# Substitutions in a minibinder against a bacterial Archease domain-containing protein

The target was an Archease domain-containing protein from Bacteria.

Target sequence: MRRSMEWAMTTDVYRFEFDDRATREEAELTLHLATYAVEGLFGAARVRMDVGYHVDEPRHAITIDGTTDVGAALVQVFTSLALREFGEEAFRVRRMPVPTAAEGRAA

Starting binder sequence: MSEDKEDFKKEIKAILEIIEELIKESPKGKKRDELQEDKEIFDKEGDTMSIEAQLYYLKKLLRALLS

All structures and effects on binding described here were computed, and none was measured experimentally.

## Trial 1: K5S + L22K

Binder substitutions K5S + L22K were strongly favored by the calculation over the starting design, and the variant became the reference for subsequent comparison. In helix 1, K22 lay against target Y36 as leucine had, while neither residue at position 5 made a lasting contact. Binder I18 also reached target G40, and binder L66 reached target H32. A lysine near the acidic target E39 may have helped, but neither substitution was tested alone.

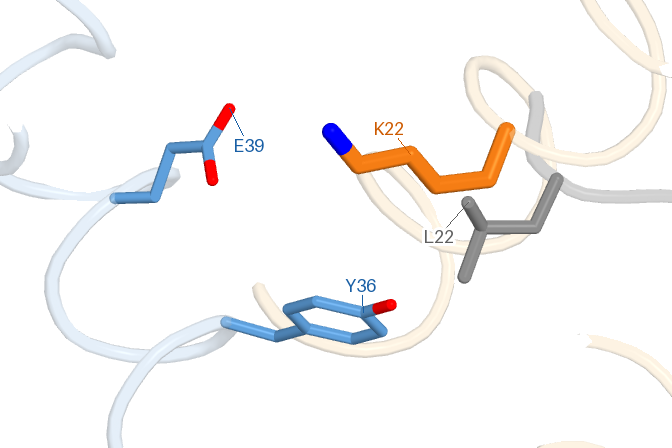
L22K beside target Y36 and E39, with the old side chain gray, the new one orange and target residues blue. Throughout, dashed lines are the polar contacts of just the one model drawn; the description keeps to bonds found in a majority of the models.

## Trial 2: F8L + F42R

The calculation strongly disfavored F8L + F42R. F8 in helix 1 had rested against target L81 and R84, whereas F42 in helix 2 had no persistent target contact. The variant could not be placed reliably, leaving open whether the smaller interface residue or the new charge was responsible.

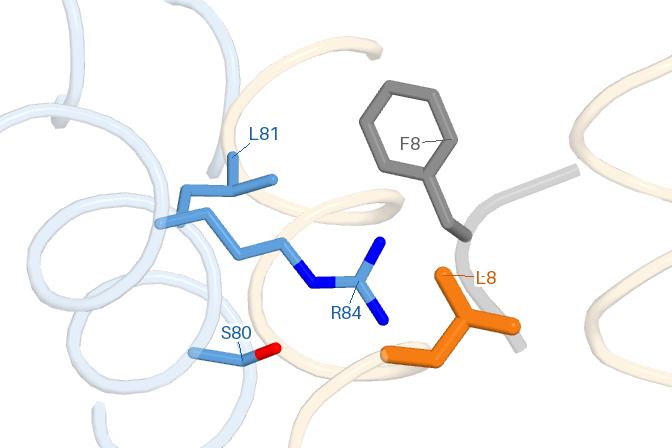
F8L, overlaid on the reference pose, with target S80, L81 and R84.

## Trial 3: E21D + R63F

E21D + R63F was heavily disfavored. In helix 3, F63 kept arginine's contact with target L29 but could not form its salt bridge to target E26. That loss may have outweighed any relief from shortening binder E21, which had sat near the similarly charged target E39.

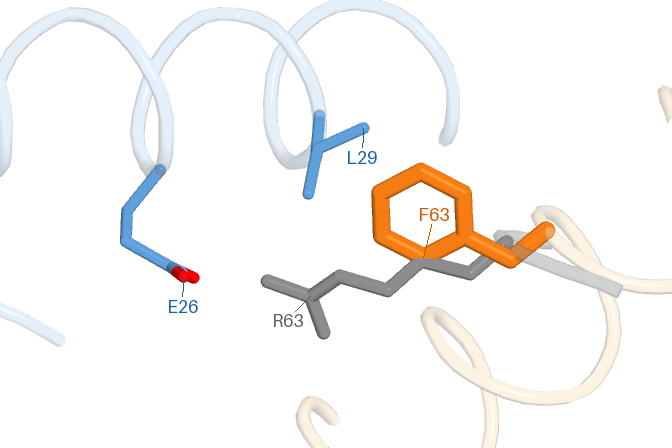
R63F with target E26 and L29.

## Trial 4: A14M + I15Y

With A14M + I15Y, the calculation again disfavored the variant by a wide margin. M14 retained target A37 but lost G40, and Y15 exchanged target Y36 for L81. Binder K22 gained a salt bridge to target E39, but binder E11 and I18 lost contacts, suggesting that the added bulk displaced helix 1.

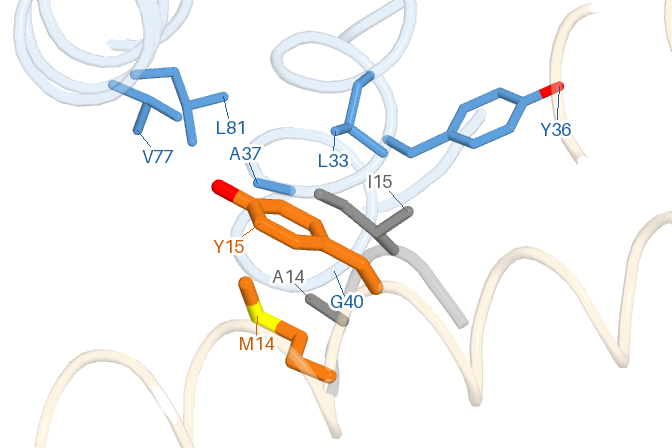
A14M and I15Y with target L33, Y36, A37, G40 and L81.

## Trial 5: D4S + I18L

D4S + I18L was strongly disfavored. The backbone hydrogen bond from binder position 4, in the N-terminal loop, to target R84 disappeared. L18 still met target Y36 and E39 but no longer G40, so isoleucine's branching may fit this surface better, although either loss could have mattered.

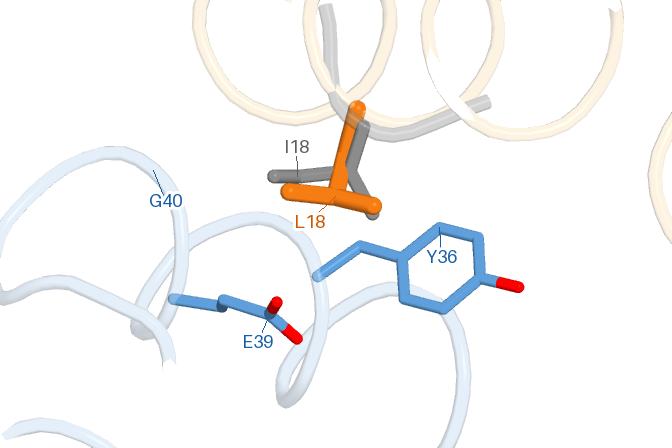
I18L with target Y36, E39 and G40.

## Trial 6: I19L + K59R

The calculation disfavored I19L + K59R. L19 preserved the contact with target Y36. In helix 3, R59 kept the salt bridges to target E26 and E85 but lost lysine's hydrogen bonds to T30 and the E26 backbone, along with its contact with L33. Positive charge alone was probably insufficient here.

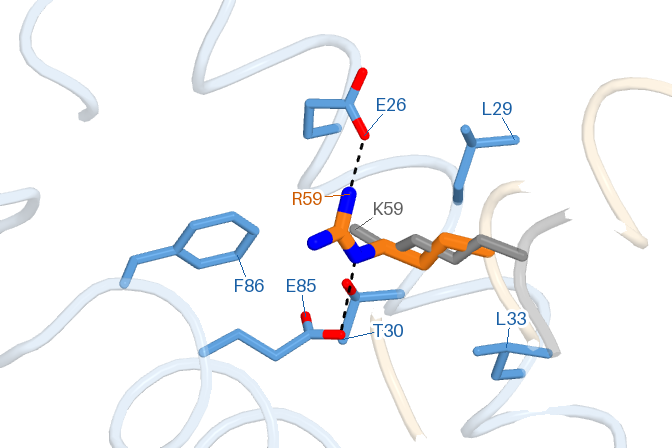
K59R with target E26, L29, T30, L33 and E85.

## Trial 7: I18M + L62I

I18M + L62I was disfavored by a large margin. M18 lost target G40, and I62 in helix 3 lost target L29 while retaining H32, L33 and Y36. Both replacements were hydrophobic, which suggests that shape mattered at one or both sites.

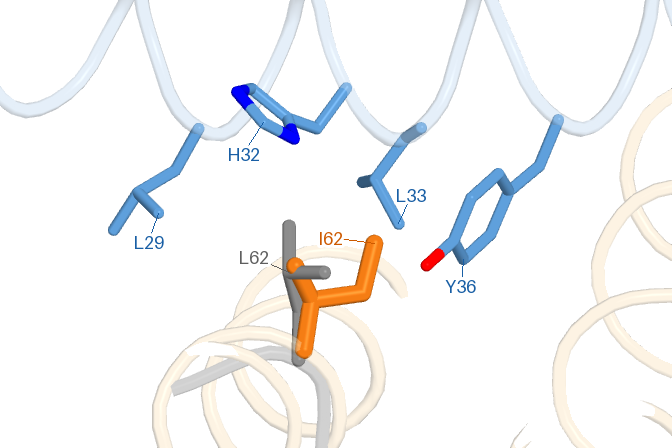
L62I with target L29, H32, L33 and Y36.

## Trial 8: I15V + K59A

The pair I15V + K59A was strongly disfavored, and no dependable binding geometry emerged. Valine shortened the side chain that had faced target L33, Y36 and A37. Alanine removed the amine that had bridged target E26 and E85, plausibly the greater loss.

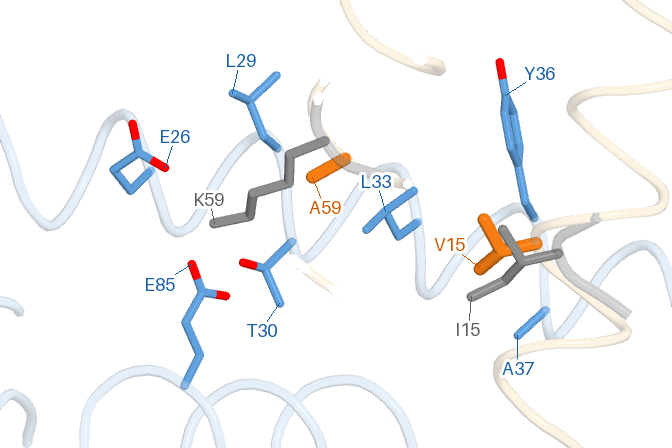
I15V and K59A, overlaid on the reference pose, with target E26, L33, Y36, A37 and E85.

## Trial 9: E52Y + K59Q

The calculation heavily disfavored E52Y + K59Q and left the binder's placement uncertain. E52 in helix 3 had made no stable target contact. Glutamine at position 59 could offer hydrogen bonds but no charge for target E26 and E85, a likely cost, though the tyrosine may also have interfered.

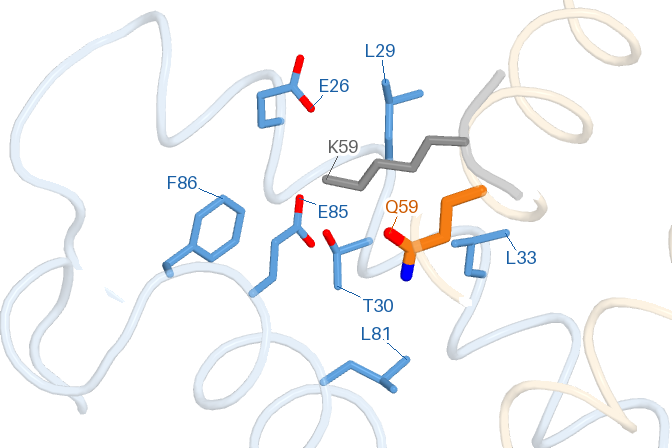
K59Q, overlaid on the reference pose, with target E26, T30 and E85.

## Trial 10: L65F

On its own, L65F was disfavored. Neither leucine nor phenylalanine at this position near the end of helix 3 consistently touched the target, so the contacts did not explain the result.

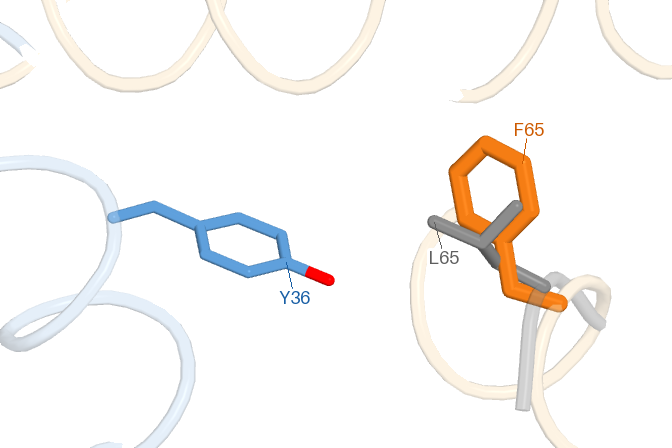
L65F with target Y36.

## Trial 11: I18T + K22M

I18T + K22M was markedly disfavored by the calculation. T18 formed a hydrogen bond to target E39 but lost G40, while M22 stayed against target Y36 without lysine's charge. Binder I19 lost target Y36 and binder L62 lost target L33, so the polar gain apparently did not offset poorer nonpolar contact.

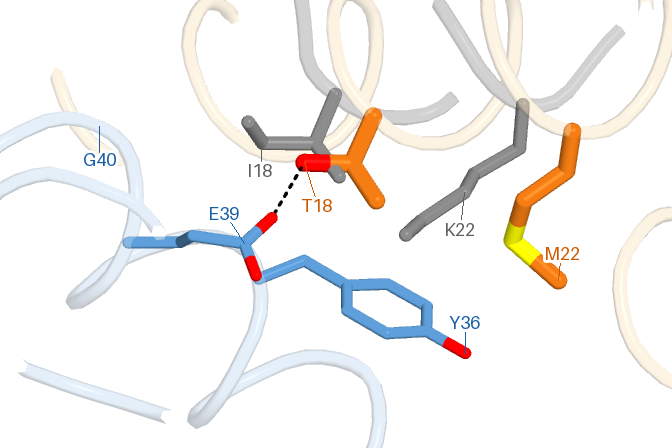
I18T and K22M with target Y36, E39 and G40.

## Trial 12: A14I

The calculation favored A14I, which was carried into the reference. Isoleucine kept alanine's contacts with target A37 and G40 and extended to L41. Binder K22 also gained a salt bridge to target E39, and binder L55 reached target E85. The compact, branched side chain probably filled space beside the small target residues, whereas methionine in trial 4, accompanied by I15Y, had met only A37.

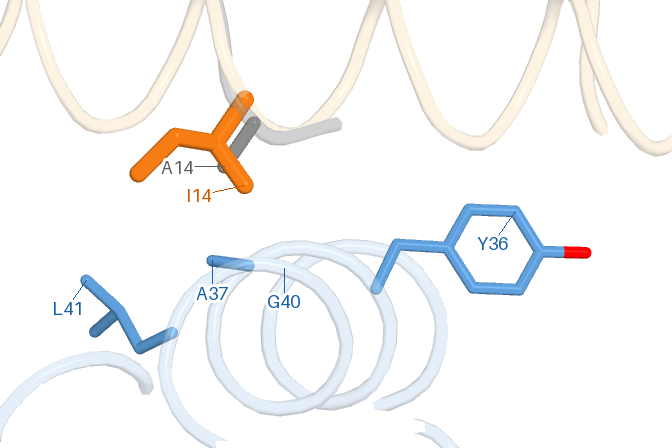
A14I with target A37, G40 and L41.

## Trial 13: I18K + L66R

I18K + L66R was strongly disfavored, with no trustworthy model of the complex. Charged side chains replaced the hydrophobic ones that had covered target Y36, E39 and G40 (binder I18) and target H32 (binder L66). The cost of partly burying charge was a possible cause.

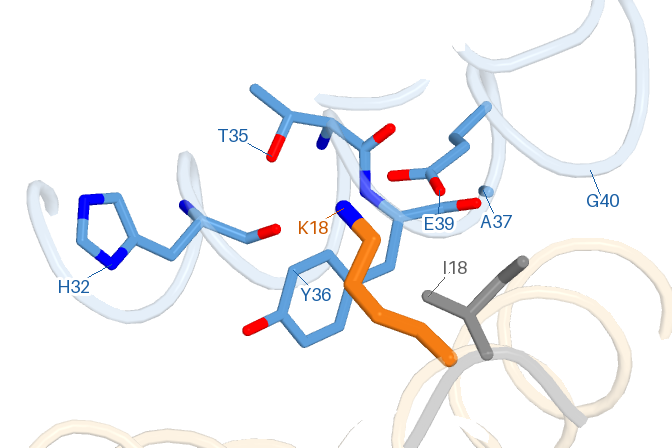
I18K, overlaid on the reference pose, with target Y36, E39 and G40.

## Trial 14: E21K + L55Q

The calculation disfavored E21K + L55Q by a wide margin. K21 turned a like-charge approach to target E39 into a salt bridge, and Q55 in helix 3 hydrogen-bonded to target E85 and the L81 backbone. These apparent gains did not explain the outcome, although a polar amide may have been costly to shield from water where leucine had been.

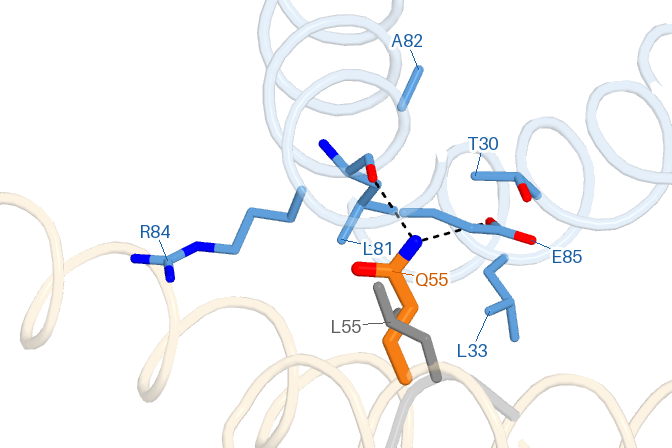
L55Q with target L33, L81, R84 and E85.

## Trial 15: I15Y + K59A

I15Y + K59A was heavily disfavored and yielded no credible binding arrangement. Tyrosine added bulk opposite target L33, Y36 and A37, while alanine removed the link to target E26, T30 and E85. Each had appeared in an earlier disfavored pair, but never alone.

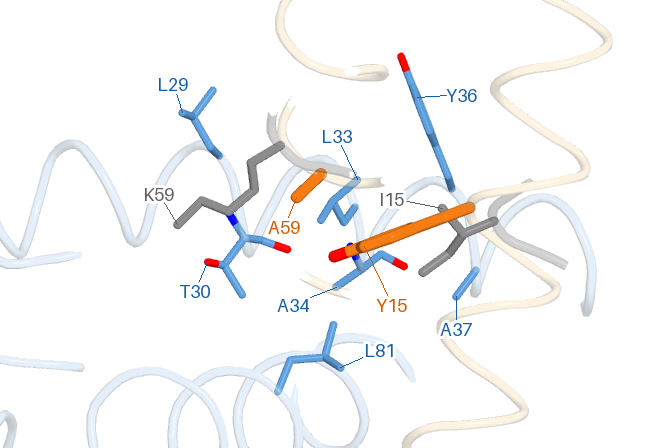
I15Y and K59A, overlaid on the reference pose, with target T30, L33, Y36 and A37.

## Trial 16: E52Q + L55I

E52Q + L55I was favored by the calculation, and both substitutions entered the reference. E52 had only grazed target R84, whereas Q52 hydrogen-bonded to its backbone, plausibly because an amide can donate to a carbonyl. I55 lay against target E85, as leucine had.

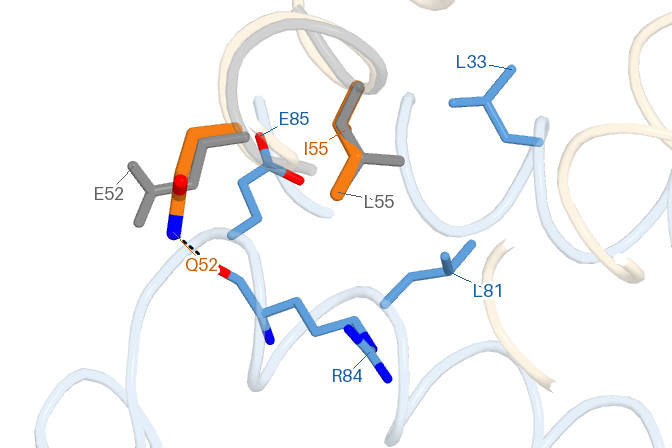
E52Q and L55I with target L81, R84 and E85.

## Trial 17: E11S + L62Y

The calculation was essentially indifferent to E11S + L62Y, and the reference was kept. S11 in helix 1 only brushed target V77, on which glutamate had rested. Y62 retained all of leucine's partners and added a hydrogen bond to target H32, while binder L66 lost that histidine. Gains and losses may have cancelled.

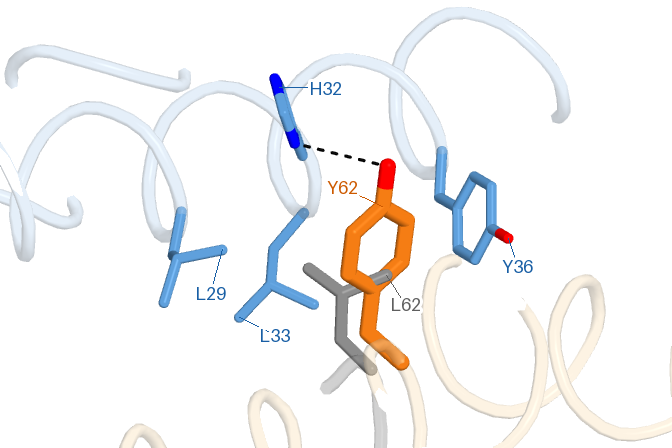
L62Y with target L29, H32, L33 and Y36.

## Trial 18: I55L

Reverting with I55L was neither favored nor disfavored, so isoleucine stayed. Both isomers contacted target E85, while binder K59 shifted its nonpolar contact from target L33 to T30. This equivalence suggested that E52Q had supplied most of the gain in trial 16.

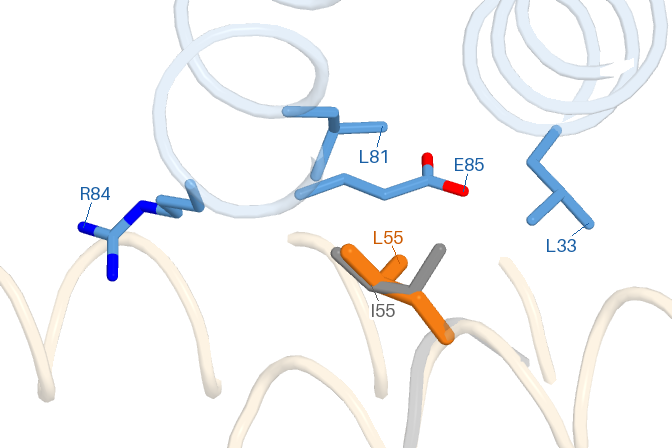
I55L with target L33, L81, R84 and E85.

## Trial 19: E3L + F8L

The calculation favored E3L + F8L, and both were retained. Unlike glutamate, L3 in the N-terminal loop settled against target Q76 and S80, with a backbone hydrogen bond to S80. L8 kept target L81 and R84 and added S80. Binder M1, S2 and S5 gained contacts with target Q76, S80 and R84, respectively, while binder D4 and Q52 lost their hydrogen bonds to R84. The newly engaged N-terminus probably contributed, and the tolerance of L8 here pointed toward F42R as the liability in trial 2.

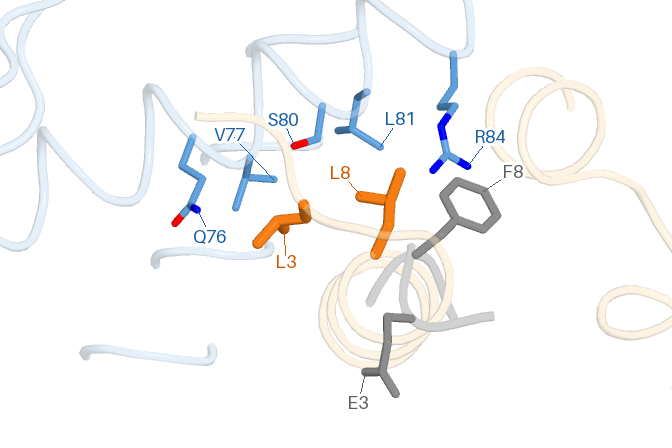
E3L and F8L with target Q76, V77, S80, L81 and R84.

## Final design and target preferences

The best design carried E3L + K5S + F8L + A14I + L22K + E52Q + L55I. It was strongly favored over the starting design, and its interface was predicted with confidence.

Final binder sequence: MSLDSEDLKKEIKIILEIIEEKIKESPKGKKRDELQEDKEIFDKEGDTMSIQAQIYYLKKLLRALLS

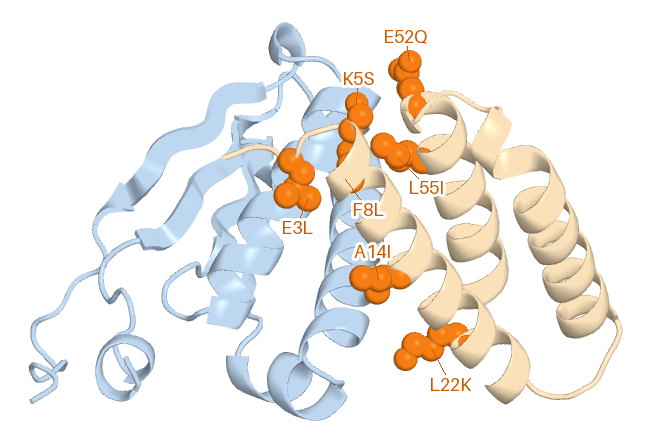
The final complex, with the target pale blue, the binder pale orange and side chains differing from the start as orange spheres.

The predictions favored hydrophobic side chains of matching shape over the target helix bearing L29, H32, L33, Y36, A37, G40 and L41. These were isoleucines at binder positions 14, 15 and 18 and leucine at 62, where tyrosine appeared tolerable, flanked by I19, L58 and L66. Against target Q76 to E85, they favored leucines at binder positions 3 and 8, leucine or isoleucine at 55, and glutamine at 52, which finally hydrogen-bonded to the target E85 backbone.

The preferred designs also met the target's acids with basic residues: binder K59 between target E26 and E85, binder R63 beside target E26, and binder K22 beside target E39. Although most evidence came from paired substitutions, the predictions argued against replacing K59, even with arginine, removing the charge at 63, altering I15 or I18, placing phenylalanine at 65, or trading nonpolar contact at 18 or 55 for hydrogen bonds.